# Mutating a nanobody against a TetR/AcrR family regulator

The starting nanobody covered a largely helical surface of its target, a TetR/AcrR family transcriptional regulator C-terminal domain-containing protein from Roseobacteraceae. This surface offered a hydrophobic patch of leucine, valine and phenylalanine, along with several glutamates. All structures and binding outcomes described here came from computation, not measurement.

Target sequence: MIERNCVMAPVPYDADRDLKAQLVDALEQSVIVITDKETLGLNRMVNAELLRDLDRAQAFYAELTTHNYPITQLIAGAMEAGTMRKADPSYAASQLLGLVKTFFFWPVYLLGERQDTSGIMEDCVNMFLSHYAADKEAAQ

Starting nanobody: EVQLVESGGGLVQAGESLRLSCAASGSIDSFFIVGWYRQPPGKQREGVAAISFNGLKFYAESVKGRFAISKANAKNTVYLQMNSLRPEDTAVYYCKVHDPFSDYWGQGTQVTVSS

Predicted complex (target, then binder):
Amino acid sequence: MIERNCVMAPVPYDADRDLKAQLVDALEQSVIVITDKETLGLNRMVNAELLRDLDRAQAFYAELTTHNYPITQLIAGAMEAGTMRKADPSYAASQLLGLVKTFFFWPVYLLGERQDTSGIMEDCVNMFLSHYAADKEAAQ
Amino acid sequence: EVQLVESGGGLVQAGESLRLSCAASGSIDSFFIVGWYRQPPGKQREGVAAISFNGLKFYAESVKGRFAISKANAKNTVYLQMNSLRPEDTAVYYCKVHDPFSDYWGQGTQVTVSS
Repeated sequence: MIERNCVMAPVPYDADRDLKAQLVDALEQSVIVITDKETLGLNRMVNAELLRDLDRAQAFYAELTTHNYPITQLIAGAMEAGTMRKADPSYAASQLLGLVKTFFFWPVYLLGERQDTSGIMEDCVNMFLSHYAADKEAAQ
Repeated sequence: EVQLVESGGGLVQAGESLRLSCAASGSIDSFFIVGWYRQPPGKQREGVAAISFNGLKFYAESVKGRFAISKANAKNTVYLQMNSLRPEDTAVYYCKVHDPFSDYWGQGTQVTVSS
């Protein structure tokens, strides 16, 4: 997985927009980029080496931990605004990205499968917000 | 946004060497990874080599030991040294800066290796 350092504009939380819509938009854009055919091919080339060499993998991914993902900034803003309950924004983003990657990234990356994903992004975001939304009914 | 210009391609015989250059309009030490790709005749573009911000180098299995990627930050340039060239290395070679939200490709440089 390859990312440019600080080139992309942050995706700040917009209090005038529906939170679910903002999350879906940001995640769908990320999926388009990371599942592009050439990007997947380079990612496979890089990771084929890294999987055989733990020291290089640690060096490579230590660089990545210094990059700021747009979805994390959006989540942090929603937490500050009170539309999401307060927690560690990076941890919450990791949970959401893990859920999304299960359906949108790993099948394409490992198996070359382009599945029908109709409704799945919304389901992932709904599941995430059932835990993180700021009101009692959404949490149930 | 970055502009990329590839150069150094040409016609060579099998066993010879070429060095490709990719000149960038912006600082390449701010890019996480810069990659070389190639598109053989009638085939899809494939990754060949990549270099990370801190100098980690990666190669496709088909070119390991023959190709070497490097960068010169002072010149905003990434290089691909291609040794022991084979006819199957014939392709248009592209460099790319990897940005998860945008694609920045050069125009490409033709490499033709005759048997």

Numbering is sequential along each chain and follows no antibody scheme. Initially, binder Phe58 in the CDR2 loop lay against target Val46, Glu49, Leu50, Arg56 and Phe60. Binder Phe32 in CDR1 met target Phe60 and Leu64, while binder Phe101 in CDR3 reached target Met8 and Pro70.

## Design 1: proline 100 to tyrosine, aspartate 103 to serine

With these two CDR3 mutations, the binder was predicted to be tighter than the starting nanobody, and it became the current lead. Binder Pro100 had only grazed target Val33; in a shifted pose, Tyr100 packed against target Tyr69 and Pro70, and its backbone hydrogen-bonded to target Ser30. Binder Ser103 removed a negative charge near target Asp36. Either added packing or reduced repulsion could have helped.

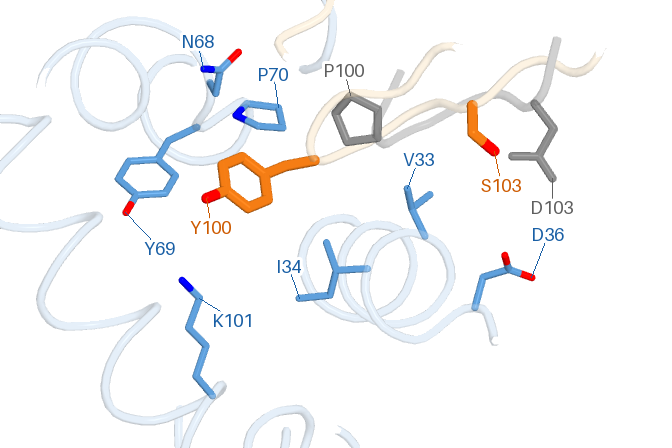
Proline 100 to tyrosine and aspartate 103 to serine, with old side chains gray, new ones orange, and target residues including Val33, Asp36, Tyr69 and Pro70 blue. Here and below, any dashes link polar atoms that lie close in one sampled model; the text counts only contacts that most of the models share.

## Design 2: serine 30 to asparagine

Carrying this CDR1 mutation, the modelled complex appeared about as stable as the current lead, which was retained. Binder Ser30 had brushed target Cys6 and Val7. Asparagine rested more fully on Val7, apparently to little effect.

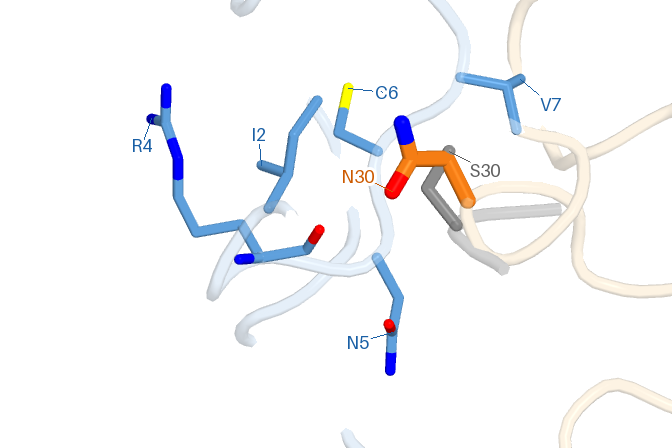
Serine 30 to asparagine beside target Asn5, Cys6 and Val7.

## Design 3: lysine 57 to asparagine, phenylalanine 58 to valine

This CDR2 pair produced far looser predicted binding than the current lead and was dropped. Binder Val58 touched target Met45, Val46 and Glu49 but missed Leu50, Arg56 and Phe60, which the ring had reached. Binder position 57 also lost its backbone hydrogen bond to target Arg56. Reduced hydrophobic coverage was a plausible cause, though neither mutation was tested alone.

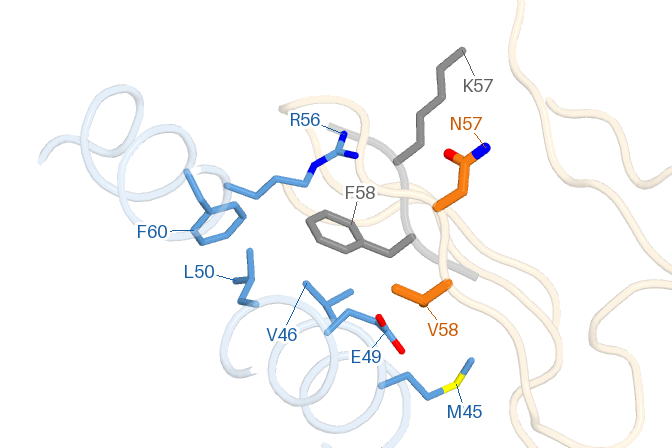
Phenylalanine 58 to valine and lysine 57 to asparagine, with target Val46, Leu50, Arg56 and Phe60.

## Design 4: glycine 35 to arginine

The Arg35 binder was predicted to be far looser than the current lead and was discarded. Glycine, at the end of CDR1, had lightly touched target Leu42; with arginine, no reliable pose emerged. A long, charged side chain probably fitted poorly beside that leucine.

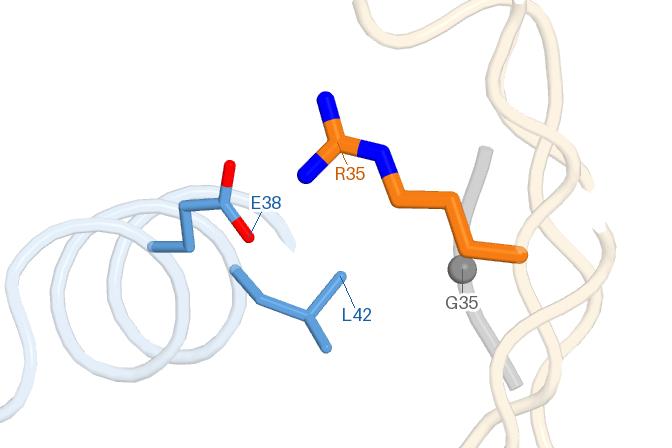
Glycine 35 to arginine near target Glu38 and Leu42.

## Design 5: phenylalanine 32 to leucine, lysine 57 to glutamate

With both mutations, the modelled complex appeared more stable than the current lead and replaced it. Binder Leu32 packed against target Leu64 as phenylalanine had, and binder Glu57 kept the backbone hydrogen bond to target Arg56. These unchanged contacts did not explain the gain.

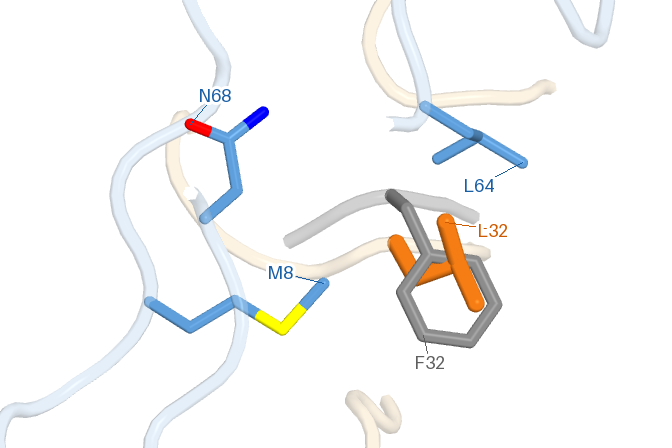
Phenylalanine 32 to leucine, with target Met8, Leu64 and Asn68.

## Design 6: serine 30 to phenylalanine, alanine 50 to serine, tyrosine 100 to lysine, phenylalanine 101 to glycine

Together these gave much looser predicted binding, so the current lead stayed. Binder Tyr100 and Phe101 had hydrogen-bonded to the target and covered its Met8, Val11, Ala26, Gln29, Tyr69 and Pro70. Their replacements made only glancing contacts in a shifted pose, plausibly the main cost. Binder Phe30 found no steady partner, while Ser50 met target Leu42 as alanine had.

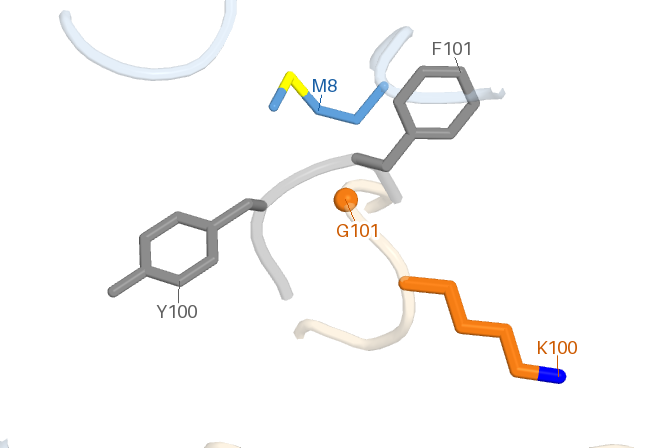
Phenylalanine 101 to glycine and tyrosine 100 to lysine near target Met8, with the old binder laid onto the new pose.

## Design 7: histidine 98 to tyrosine

The Tyr98 binder was predicted to be looser than the current lead and was set aside. The larger CDR3 ring kept target Thr39 and added Leu42, and new backbone hydrogen bonds formed to target Cys6 and Met8. However, binder Asp99 and Tyr100 left target Met8, and Tyr100 lost its bond to target Ser30. Those losses may have outweighed the gains.

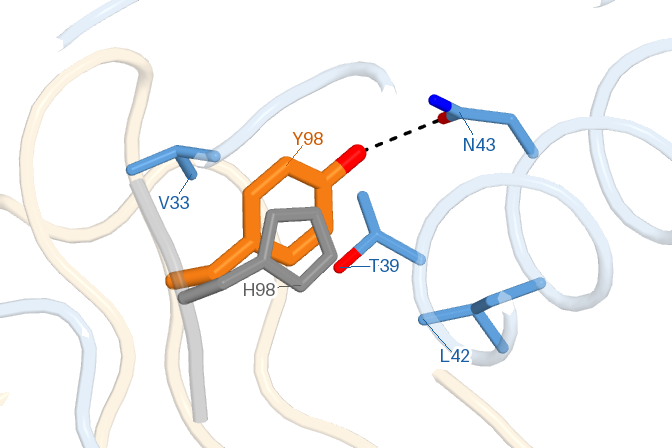
Histidine 98 to tyrosine beside target Thr39, Leu42 and Asn43.

## Design 8: asparagine 54 to threonine

Carrying this CDR2 mutation, the modelled complex appeared less stable than the current lead, so asparagine stayed. Binder Asn54 had hydrogen-bonded to the backbone of target Ala59; threonine instead bonded to and packed against target Glu63. The pose shifted and lost packing at target Leu64 and Met8, which the new bonds apparently did not repay.

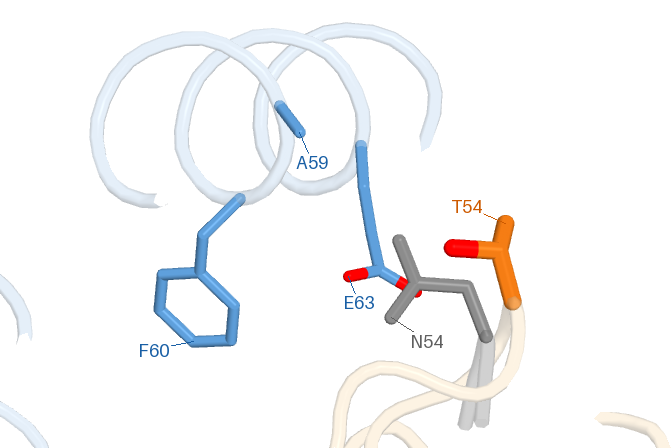
Asparagine 54 to threonine, with target Ala59, Phe60 and Glu63.

## Design 9: leucine 32 to isoleucine, phenylalanine 53 to serine, tyrosine 100 to proline, serine 102 to alanine

This set produced looser predicted binding than the current lead and was not kept. In a shifted pose, binder Ile32 added target His67 and binder Ala102 met target Val7. Binder Ser53 traded packing against target Cys6, Glu63 and Leu64 for a hydrogen bond to Glu63. Binder Pro100 touched target His67 and Tyr69 but lacked tyrosine's hydrogen bonds. Removing the aromatic rings may have been the cost.

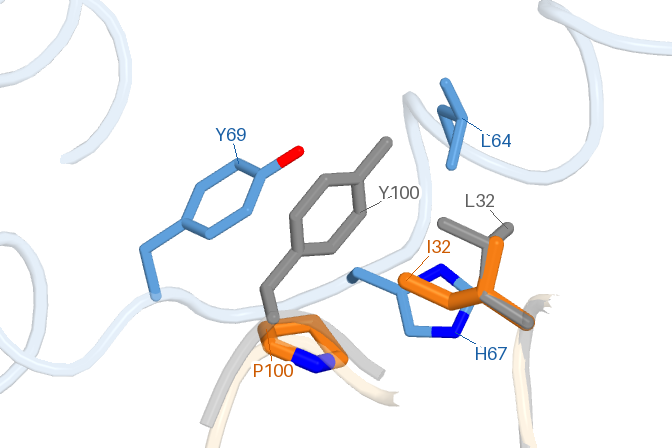
Tyrosine 100 to proline and leucine 32 to isoleucine near target Leu64, His67 and Tyr69, with the old binder laid onto the new pose.

## Design 10: phenylalanine 101 to glycine, serine 103 to threonine

With this pair, the binder was expected to be looser than the current lead, which stood. Glycine gave up the ring's packing against target Val11, Ala26, Gln29 and Pro70, while binder Thr103, like serine, only skimmed the surface. The pose moved, and binder Lys96 lost its salt bridge to target Asp36 and hydrogen bond to Thr39. The ring may have helped position the loop.

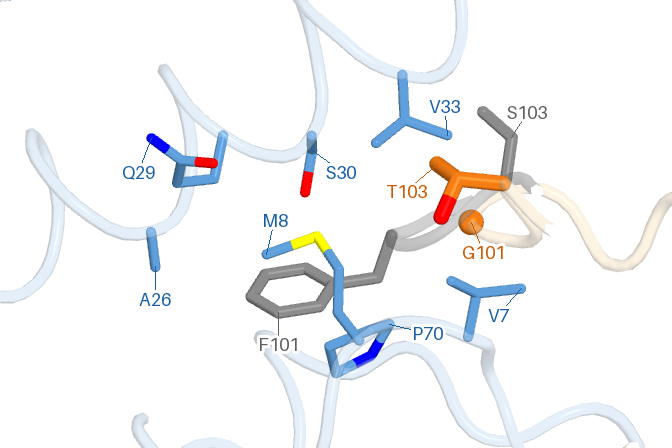
Phenylalanine 101 to glycine and serine 103 to threonine, with target Ala26, Gln29, Val33 and Pro70.

## Design 11: glutamate 57 to arginine

With this charge reversal, the modelled complex appeared about as stable as the current lead, and glutamate remained. Both residues bonded to target Arg56 through their backbone, which probably explained why charge mattered little.

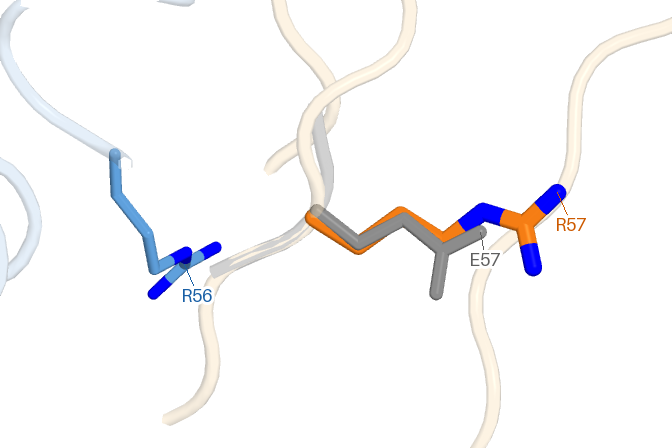
Glutamate 57 to arginine beside target Arg56.

## Design 12: leucine 56 to threonine, phenylalanine 58 to valine, tyrosine 100 to methionine, serine 102 to glycine

These mutations gave far looser predicted binding than the current lead and were dropped. Binder Leu56 and Phe58 had covered the patch around target Phe60, binder Tyr100 had met target Met8 and Tyr69, and binder Ser102 had grazed target Val33. The variant could not be placed reliably, so lost hydrophobic packing remained a conjecture.

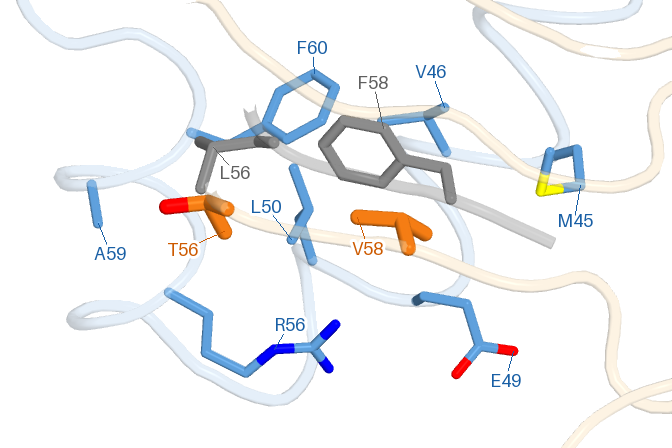
Phenylalanine 58 to valine and leucine 56 to threonine, with target Val46, Leu50, Ala59 and Phe60.

## Design 13: tyrosine 104 to glycine

The Gly104 binder was predicted to be tighter than the current lead and took its place. This CDR3 tyrosine had made no steady target contact, and glycine only brushed target Glu3, Arg4 and Asn5. The pose shifted, however: binder Glu1 gained a salt bridge to target Arg4 and packing against Cys6, and binder Val2 paired backbones with target Val7. Removing the ring seemingly let the target's N-terminal segment approach, outweighing contacts lost by binder Phe53 and Asn54.

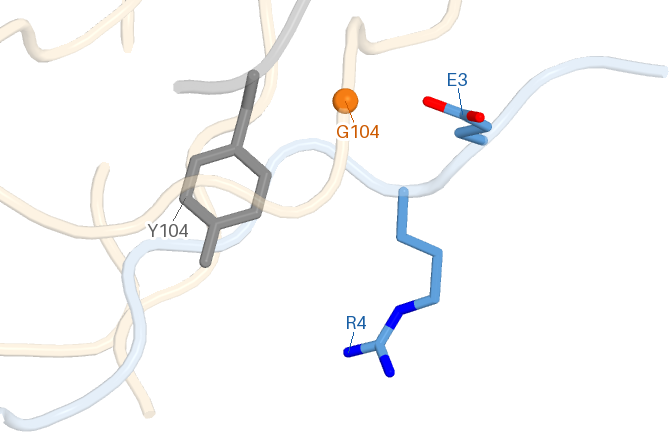
Tyrosine 104 to glycine near target Glu3 and Arg4.

## Design 14: phenylalanine 101 to threonine, serine 102 to aspartate

Carrying this pair, the modelled complex appeared far less stable than the current lead and was rejected. Binder Phe101 had paired backbones with target Met8 and packed against Met8, Gln29 and Val33; binder Ser102 had grazed target Cys6. Both replacements made only faint contacts, and the binder's first residues lost their hold on target Cys6 and Val7. The missing ring, the new charge or both could have been responsible.

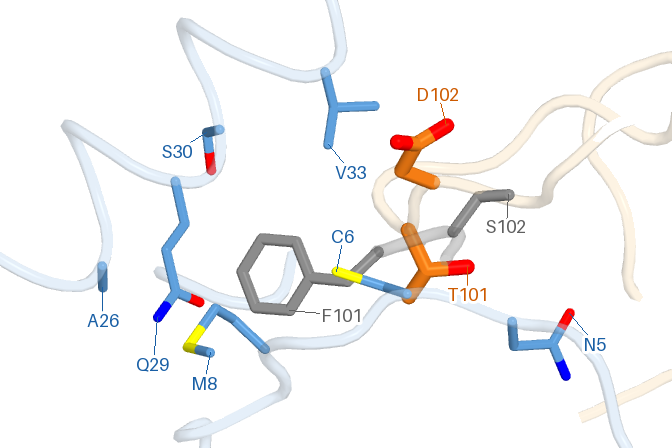
Phenylalanine 101 to threonine and serine 102 to aspartate, with target Cys6, Met8, Gln29 and Val33.

## Design 15: alanine 50 to aspartate, phenylalanine 58 to tryptophan, phenylalanine 101 to tyrosine, serine 103 to tyrosine

This combination produced much looser predicted binding, leaving the current lead in place. No dependable pose emerged. Binder Asp50 may have put a charge against target Leu42, where alanine had packed. The larger aromatics could also have crowded the patch at target Phe60 or disrupted backbone pairing with target Cys6 and Met8.

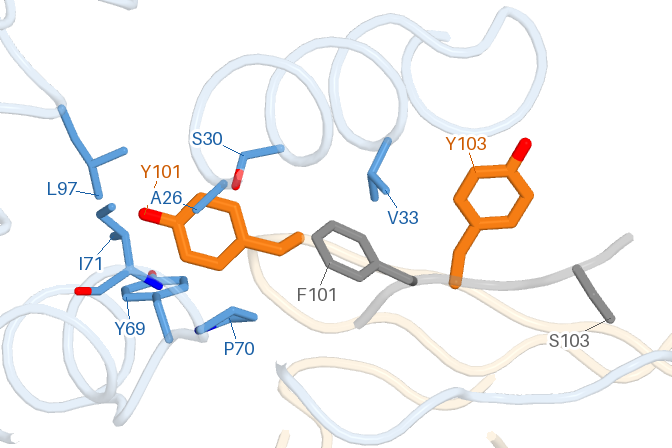
Phenylalanine 101 to tyrosine and serine 103 to tyrosine near target Ala26, Val33 and Pro70, with the variant laid onto the earlier design's pose.

## Design 16: isoleucine 33 to leucine, histidine 98 to tyrosine, phenylalanine 101 to threonine, serine 102 to threonine

With these mutations, the binder was predicted to be tighter and became the current lead. Binder Leu33 retained target Phe60, while binder Tyr98 kept target Thr39 and exchanged Leu42 for packing and a hydrogen bond with Asn43. Binder Thr101 preserved backbone pairing with target Met8 and hydrogen-bonded to Gln29, and binder Thr102 packed against target Cys6 and Val7.

No mutation could be credited alone. Tyr98 and Thr101 had each appeared in less favored designs, suggesting that their value depended on their neighbors and the pose.

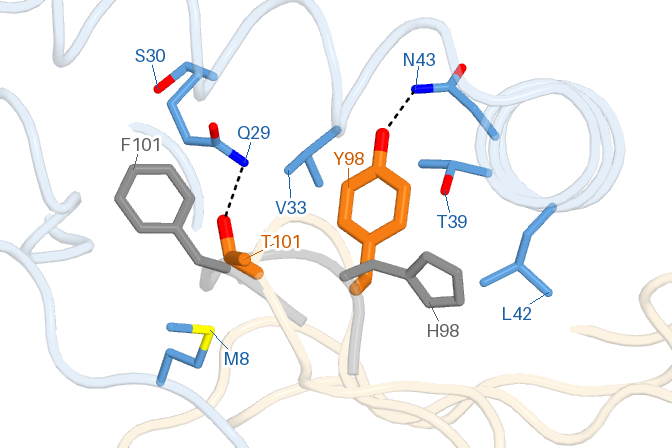
Phenylalanine 101 to threonine and histidine 98 to tyrosine, with target Met8, Gln29, Thr39 and Asn43.

## Design 17: glycine 35 to asparagine, tyrosine 100 to serine

Carrying these two, the modelled complex appeared far less stable than the current lead and was discarded. Binder Asn35 packed against target Leu42, but binder Ser100 lost tyrosine's packing against target Val7 and Pro10. The pose shifted, breaking contacts between the two N-termini. Crowding at position 35 or the missing ring could each have contributed.

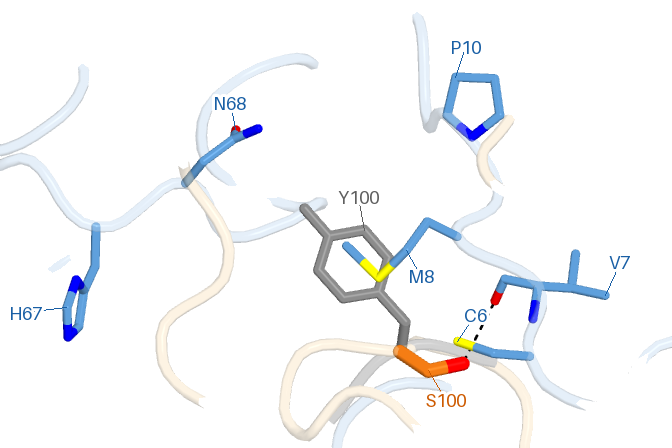
Tyrosine 100 to serine beside target Val7, Met8 and Pro10.

## The final design

Design 16 was the best overall, with far better predicted binding than the starting nanobody. It combined the mutations from designs 1, 5, 13 and 16.

Final sequence: EVQLVESGGGLVQAGESLRLSCAASGSIDSFLLVGWYRQPPGKQREGVAAISFNGLEFYAESVKGRFAISKANAKNTVYLQMNSLRPEDTAVYYCKVYDYTTSGWGQGTQVTVSS

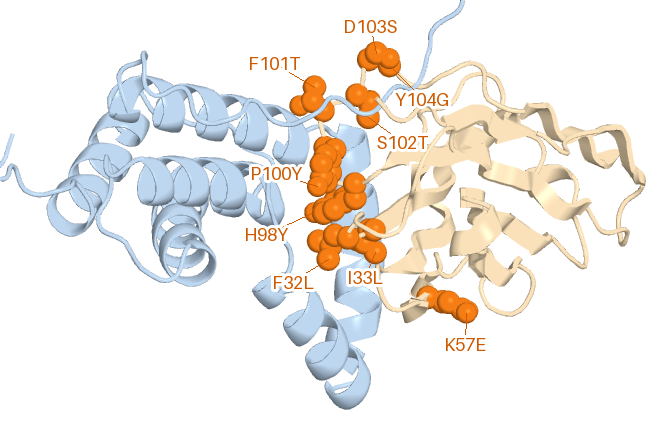
The whole final complex, with the target pale blue, the binder pale orange, and side chains that differ from the start as orange spheres.

## What this target wants from a binder

On the helices, the predictions favored hydrophobic coverage: binder Phe58 across target Val46, Leu50 and Phe60, supported by leucines at binder positions 32, 33 and 56. Small residues, binder Gly35 and Ala50, suited the space beside target Leu42. Binder position 57 bonded through its backbone and tolerated either charge.

Along the target's N-terminal segment, they favored backbone pairing through binder Val2, Leu4, Thr101, Ser103 and Gly104, with small residues at 103 and 104. Binder Tyr100 supplied aromatic packing against target Val7 and Pro10. Binder Tyr98 and Thr101 offered hydrogen bonds to target Asn43 and Gln29, but were favored only in combination with Leu33 and Thr102.

The predictions argued against arginine at binder position 35 and threonine at 54. Less directly, since these came in combinations, they disfavored replacing Phe58 or Tyr100, placing glycine at 101, and placing aspartate at 50, 102 or 103.